The surface the binder covered was a long, largely hydrophobic stretch of helices on a phasin domain-containing protein from Xanthomonadales. The binder, a 67-residue minibinder, laid two helices along it.

Target sequence: MFEQYSNPFASMTQNFAATTLKANNLAFQNFERVMGLQLKTFQDTLNATVAFMGEAAEVRDMDGAKAIWPKGVALVKESTETLYSTGQEVLGSTLKTSEAIGQIYKSQFEDAGHSVVKTASKAAKAK

Starting binder: NRILEKFAALFAALFALYLAFQAMVTRSEGGGDEDGGKRVKKKLEKLVKEFLELVDEFDEEFQDELD

Modelled complex:
């Protein structure tokens, strides 16, 4: 147990700083997850697009065009659905993270309020 | 060739949609409230529906040209 010299204000500041660091870690973890999801979606879509465009560039006649066209349309539709699903995951993850951060600060604010009341009570009695 | 140009335009539109999604998601991270999330989710859903309808129209028009 640390010395009784501890300023209650300094203790509250240390607890708030620790809580803020925890909140920042949660936000950063969410940012990393979100960026990872978005980058993977972009990379997968880009790679598939480049590969398909290479195949499409080799089409020389109408029979080839009729064979390749449905593949291109399907690729675009599948990529759009994946983008939508990724967007929903990002929104859900971000909302959950925001709620968790809010709860952490709410708990810290309640704890700080109790500490301030106790400190003021002690100071009043010391007189 | 003409087929390649049509696919290039379609993929360009897909990547433009991707950029729009990124911009909308970035704003929702900045807002962080439930109402902002619902508005962004509705906008994403609307954009997806409109884009898929455009793709279907594009597909039908090109199928007619192939026949």
């Amino acid at each position: 147990m640390f010395e009784q010299y501890s300023n209650p204000f300094a203790s509250m500041t240390q607890n708030f700083a620790a809580t803020t660091l925890k909140a920042n870690n949660l936000a950063f973890q969410n940012f990393e997850r979100v960026m990872g999801l978005q980058l993977k979606t972009f990379q997968d879509t880009l790679n598939a697009t480049v590969a398909f465009m290479g195949e499409a560039a080799e089409v020389r006649d109408m029979d080839g065009a009729k064979a390749i066209w449905p593949k291109g349309v399907a690729l675009v539709k599948e990529s759009t659905e994946t983008l939508y699903s990724t967007g929903q995951e990002v929104l859900g993850s971000t909302l959950k993270t925001s709620e968790a951060i809010g709860q952490i600060y709410k708990s810290q604010f309640e704890d700080a309020g109790h500490s301030v009341v106790k400190t003021a009570s002690k100071a009043a009695k010391a007189k | 060739n003409r087929i390649l140009e049509k696919f290039a335009a379609l993929f360009a539109a897909l990547f433009a949609l991707y950029l729009a999604f990124q911009a909308m998601v970035t704003r929702s991270e900045g807002g962080g409230d439930e109402d902002g999330g619902k508005r962004v989710k509705k906008k994403l859903e609307k954009l997806v529906k409109e884009f898929l309808e455009l793709v279907d129209e594009f597909d039908e028009e090109f199928q007619d040209e192939l026949d």

All structures here were predicted, and every effect on binding was a computational judgment of the modelled interface rather than a measurement. Mutated residues always belong to the binder, and the partners they touch to the target.

The first variant combined Phe7→Glu, Phe11→Tyr, Glu29→Arg and Phe62→Tyr. Phe7 had rested on Phe52, Trp69 and Gly72, Phe11 on a patch including Thr49, Phe52 and Met53, Glu29 on Thr94, and Phe62 on Trp69. Predicted affinity turned out far lower, and the starting design stayed. No reliable pose emerged, though burying a carboxylate and a hydroxyl in greasy surroundings was a plausible cost.

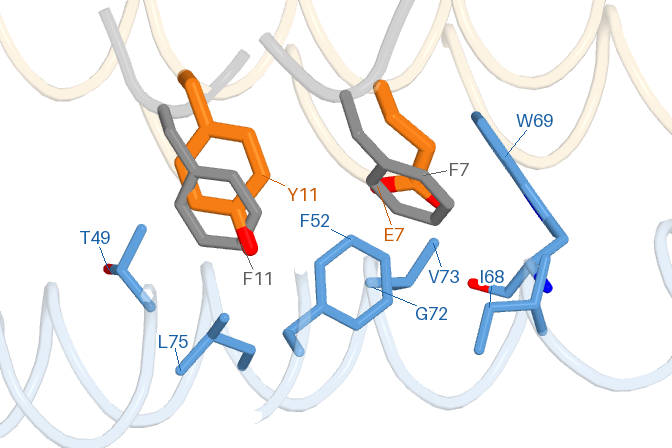
Phe11→Tyr and Phe7→Glu near the target's Thr49, Phe52 and Trp69, with old side chains gray, new ones orange and target residues blue. The close-ups each come from a single predicted structure, whose polar contacts are dashed; the description keeps to bonds found in a majority of the models.

Next came Phe11→Leu, in that same patch, and Leu44→Phe, where the leucine had touched Tyr84. The pair amounted to a large upgrade in predicted binding and was carried forward. Leu11 kept only Thr49 and Val76, Phe44 added Gly87, and the binder's Phe7 gained Val73 and Val76. A smaller residue at 11 may have let the helix settle while the new ring covered exposed glycine backbone, but neither mutation was tested alone.

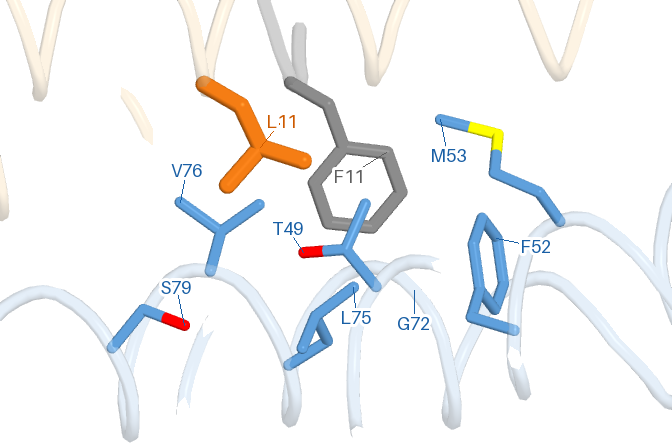
Phe11→Leu among the target's Thr49, Phe52, Met53 and Val76.

Ile3→Tyr and Leu66→Arg replaced residues lying against Ala65 and Ile68, and against Met62 and Lys66, respectively. Set against the best design so far, this variant was a much weaker predicted binder and could not be placed with confidence. Tyrosine may have been too bulky, or arginine unwelcome beside the target's lysine.

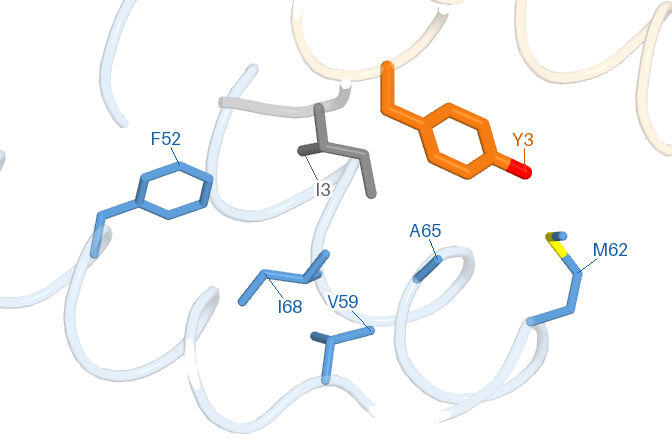
Ile3→Tyr near the target's Met62, Ala65 and Ile68.

Phe51→Tyr added a hydroxyl to a ring that sat on Val76 and Thr80. It left predicted binding about unchanged and was not kept. Tyr51 held Val76 but lost Thr80, suggesting that the hydroxyl was tolerated without contributing anything.

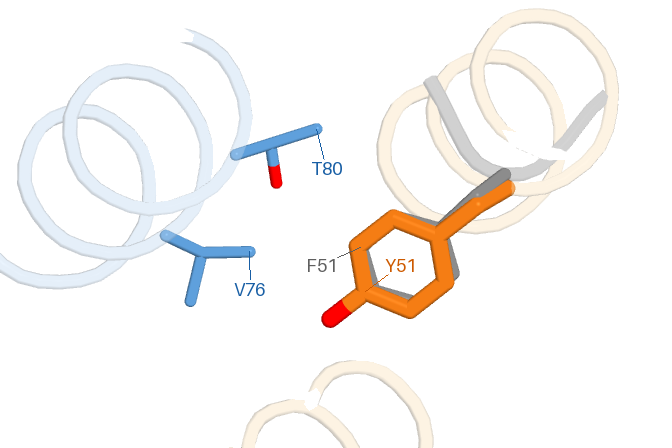
Phe51→Tyr beside the target's Val76 and Thr80.

Phe21→Leu exchanged the ring lying over Gly87 for a branched side chain. The calculations flagged a loss of affinity. Leu21 actually touched more, adding Val90 and Leu91, but the binder's N-terminus lost its hydrogen bond to the target's Ala56 backbone and its packing on Met53 and Ile68. Perhaps the flat ring had helped seat the whole helix.

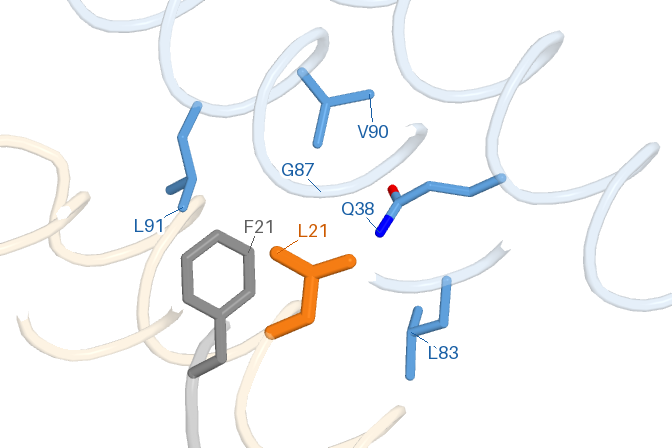
Phe21→Leu near the target's Gly87, Val90 and Leu91.

The following variant carried Asn1→Tyr, Glu29→Asp, Lys41→Arg and Val55→Ile. Asn1 had made that hydrogen bond to Ala56, Glu29 had touched Thr94, Lys41 Gln88, and Val55 both Val76 and Lys77. The calculations indicated that the set strongly disfavored complex formation. Although most of the swaps were conservative, there was no dependable pose from which to identify a cause.

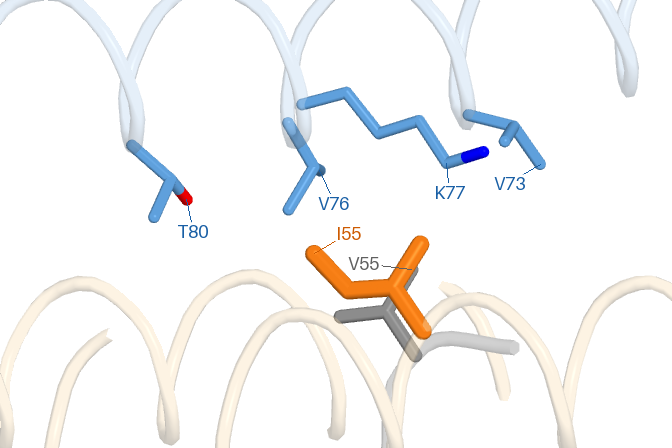
Val55→Ile near the target's Val76 and Lys77.

Phe21→Thr was paired with Leu66→Arg, altering the contact with Gly87 and those with Met62 and Lys66. Predicted affinity came out far lower. Thr21 touched Leu83 instead, Arg66 kept only the like-charged Lys66, and the same N-terminal contacts disappeared as with Leu21. That echo hinted again at a role for the ring, although the arginine could have shared the blame.

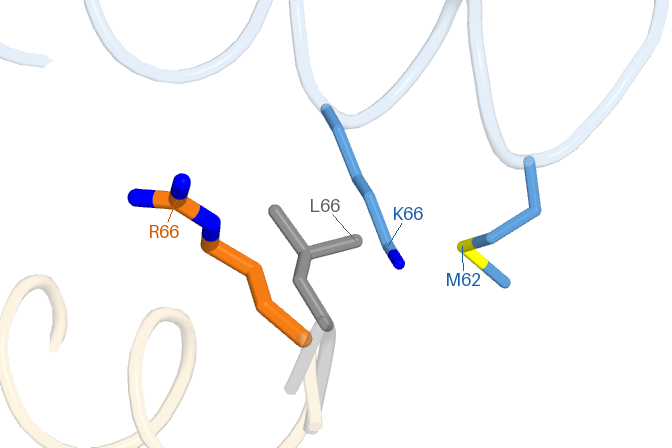
Leu66→Arg beside the target's Met62 and Lys66.

Ile3→Tyr returned with Phe7→Ala, Phe62→Leu and Gln63→Phe. Ile3 had lain on Ala65 and Ile68, while Phe7 and Phe62 both packed against Trp69, which Gln63 only grazed. This was a large downgrade in predicted binding, with no trustworthy placement. Both variants containing Tyr3 had now fared badly, making it a suspect, though it never appeared alone.

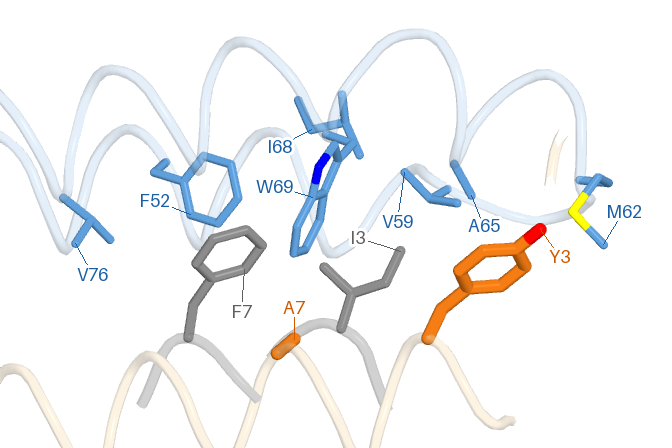
Phe7→Ala and Ile3→Tyr near the target's Phe52, Ile68 and Trp69.

The reversion Leu11→Phe came with Glu29→Pro, Gln63→Ser and Leu66→Val. Leu11 had touched Thr49 and Val76, Glu29 Thr94, Gln63 marginally Trp69, and Leu66 Met62 and Lys66. The variant was a weaker predicted binder than the best design so far. Phe11 regained Phe52, Met53 and Leu75, but the binder's Leu14 lost Ser79 and Leu83, and the other mutated positions all loosened their contacts. The ring may have propped the helix away, or proline may have disturbed it.

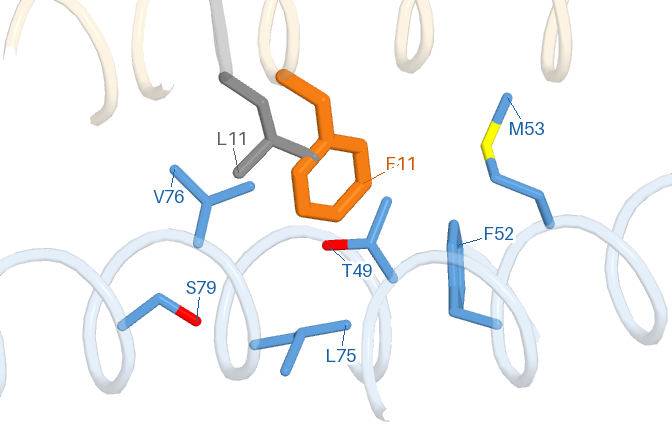
Leu11→Phe among the target's Thr49, Phe52, Met53 and Leu75.

Another variant brought together Leu11→Val, Val25→Tyr, Phe51→Ile and Leu52→Lys. Val25 had only brushed Leu91, whereas the others had between them covered Thr49, Val76, Lys77 and Thr80. The mutations sharply weakened predicted binding and left the pose uncertain. Thinner packing around Val76 and a positive charge facing Lys77 were both possible reasons.

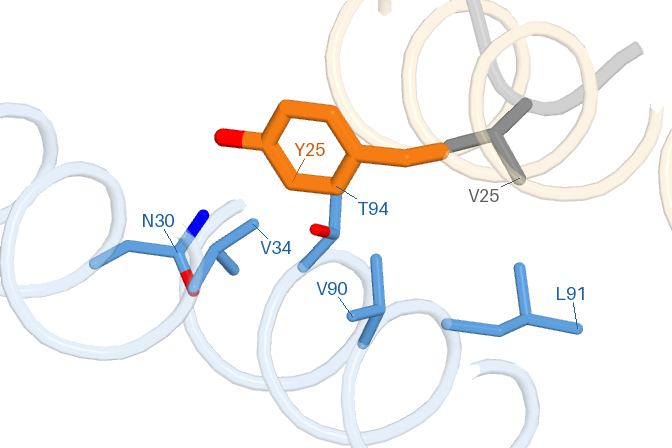
Val25→Tyr, laid onto the earlier design's pose, near the target's Val90, Leu91 and Thr94.

Leu4→Gln, Lys6→Glu, Leu52→Gly and Asp59→Pro followed. Leu4 had packed on Met53, Ala56 and Ala57, Lys6 on Trp69, and Leu52 on Lys77 and Thr80, while Asp59 hydrogen-bonded to Trp69. The prediction flagged a large affinity loss and settled on no convincing complex. Glycine and proline both destabilize helices, so the binder's own fold may have suffered.

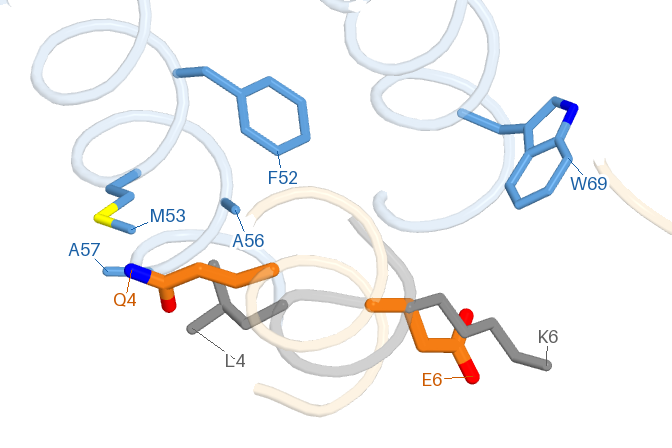
Leu4→Gln and Lys6→Glu near the target's Met53, Ala56 and Trp69.

Val25→Ala and Asp59→Glu changed the glancing contact with Leu91 and the residue that bonded to Trp69 and touched Val73. By calculation, they strongly disfavored complex formation, and no pose was credible. The hydrogen bond may have needed aspartate's shorter reach, although an effect of Ala25 could not be excluded.

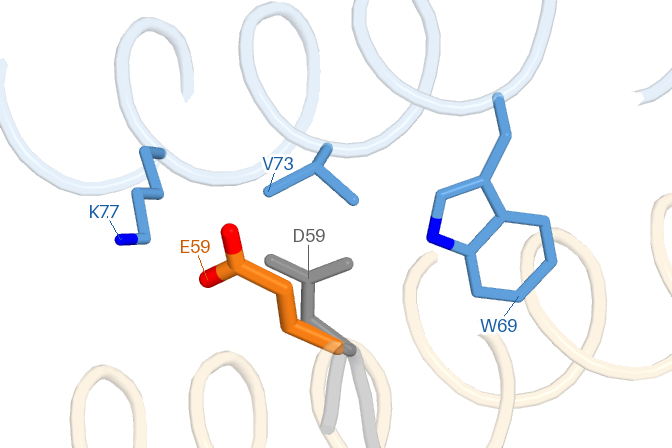
Asp59→Glu, laid onto the earlier design's pose, near the target's Trp69, Val73 and Lys77.

Gly37→Leu put a side chain where the binder's second helix had scarcely reached Leu91 and Leu95. Predicted affinity turned out higher, and this became the best design so far. Leu37 packed on Thr94 and Leu95, and the binder's Phe21 picked up Leu91. Leucine probably filled an empty hydrophobic space, and may also have steadied the helix.

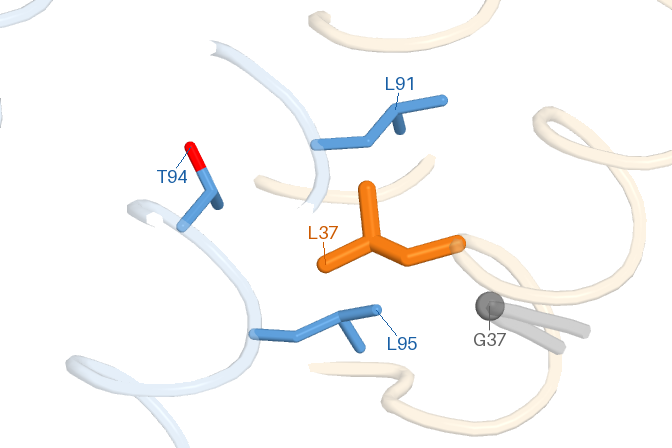
Gly37→Leu beside the target's Leu91, Thr94 and Leu95.

On that background, Lys6→Glu and Leu52→Ala altered the packing on Trp69 and on Lys77 and Thr80. Together they were a large downgrade in modelled binding. Glu6 hardly reached the tryptophan, and Ala52 made no lasting contact. Lost nonpolar packing seemed the likely cost, at either site or both.

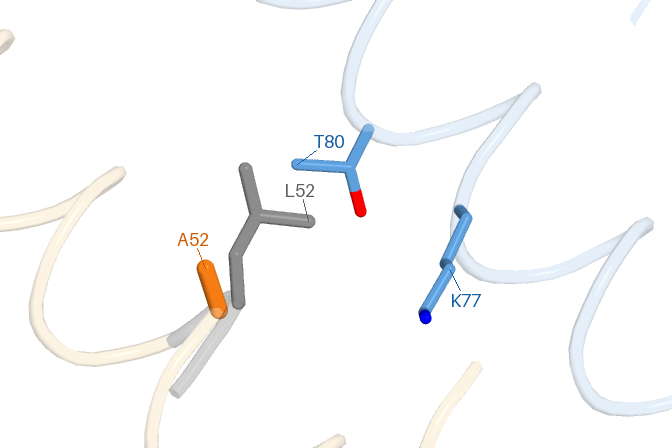
Leu52→Ala opposite the target's Lys77 and Thr80.

Phe15→Arg replaced a ring then resting on Thr45 and Leu83. Compared with the best design so far, the variant was a far weaker predicted binder. Arg15 found no stable partner, and the binder's Ile3 and Leu4 lost contacts too. This mostly nonpolar patch apparently offered nothing to compensate a charge.

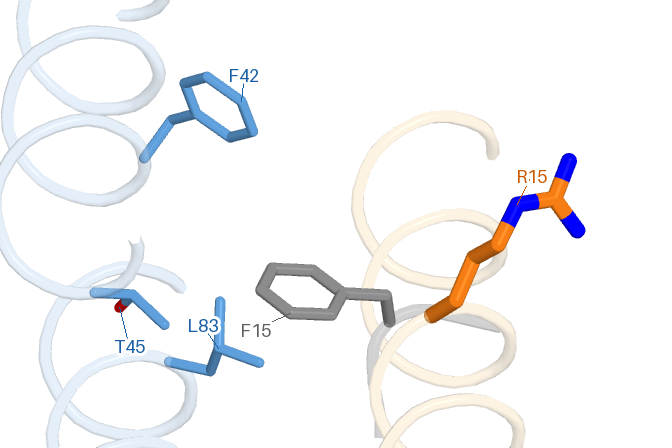
Phe15→Arg near the target's Phe42, Thr45 and Leu83.

Ile3→Pro, Lys6→Ala, Phe7→Thr and Phe62→Met came together. Ile3 had touched Ala65 and Ile68, the other three Trp69, and Phe7 also Phe52, Gly72, Val73 and Val76. The set strengthened predicted binding and was kept. Pro3 added Trp69, Ala6 and Met62 retained it, Thr7 kept Phe52 and Gly72, and the binder's Leu66 gained Ala65 and Trp69. Slimmer side chains may have fitted more closely around the tryptophan, with proline tolerated so near the start of a helix, but no single mutation could be credited.

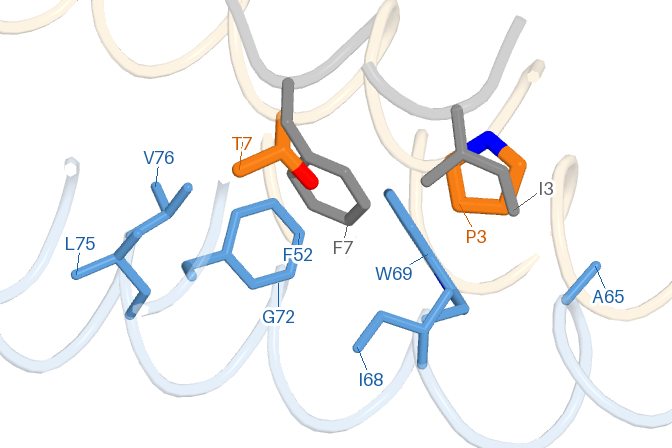
Phe7→Thr and Ile3→Pro around the target's Phe52, Ala65, Ile68 and Trp69.

That variant was the best overall, with a confidently modelled interface and far better predicted binding than the start. It carried Ile3→Pro, Lys6→Ala, Phe7→Thr, Phe11→Leu, Gly37→Leu, Leu44→Phe and Phe62→Met.

Final binder: NRPLEATAALLAALFALYLAFQAMVTRSEGGGDEDGLKRVKKKFEKLVKEFLELVDEFDEEMQDELD

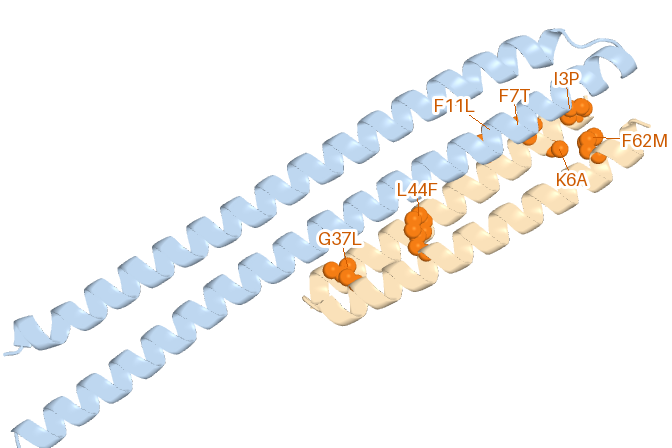
The whole final complex, with the target pale blue, the binder pale orange and side chains that differ from the start as orange spheres.

For this target, the predictions favored mostly nonpolar coverage, sized to each site. The clearest evidence, from single mutations, supported the binder's Phe15 near the target's Phe42, Phe21 over Gly87, and Leu37 against Leu95, while position 51 accepted either phenylalanine or tyrosine beside Val76. Leu11 with Phe44 was favored as a pair, and Pro3, Ala6, Thr7 and Met62 as a group around the target's Phe52 and Trp69. The best design also retained Leu52 on Thr80, Asp59 hydrogen-bonded to Trp69, and a salt bridge from Asp56 to Lys77, which was never tested.

The predictions argued against a charge at binder position 15 and against shrinking Phe21. Less certainly, since these came in combinations, they disfavored tyrosine at 3, glutamate at 6 or 7, arginine at 66, and replacing Leu52 or Asp59. Extra contacts at one residue did not ensure better predicted binding; the favored side chains seemed to be those that let the rest of the binder sit well.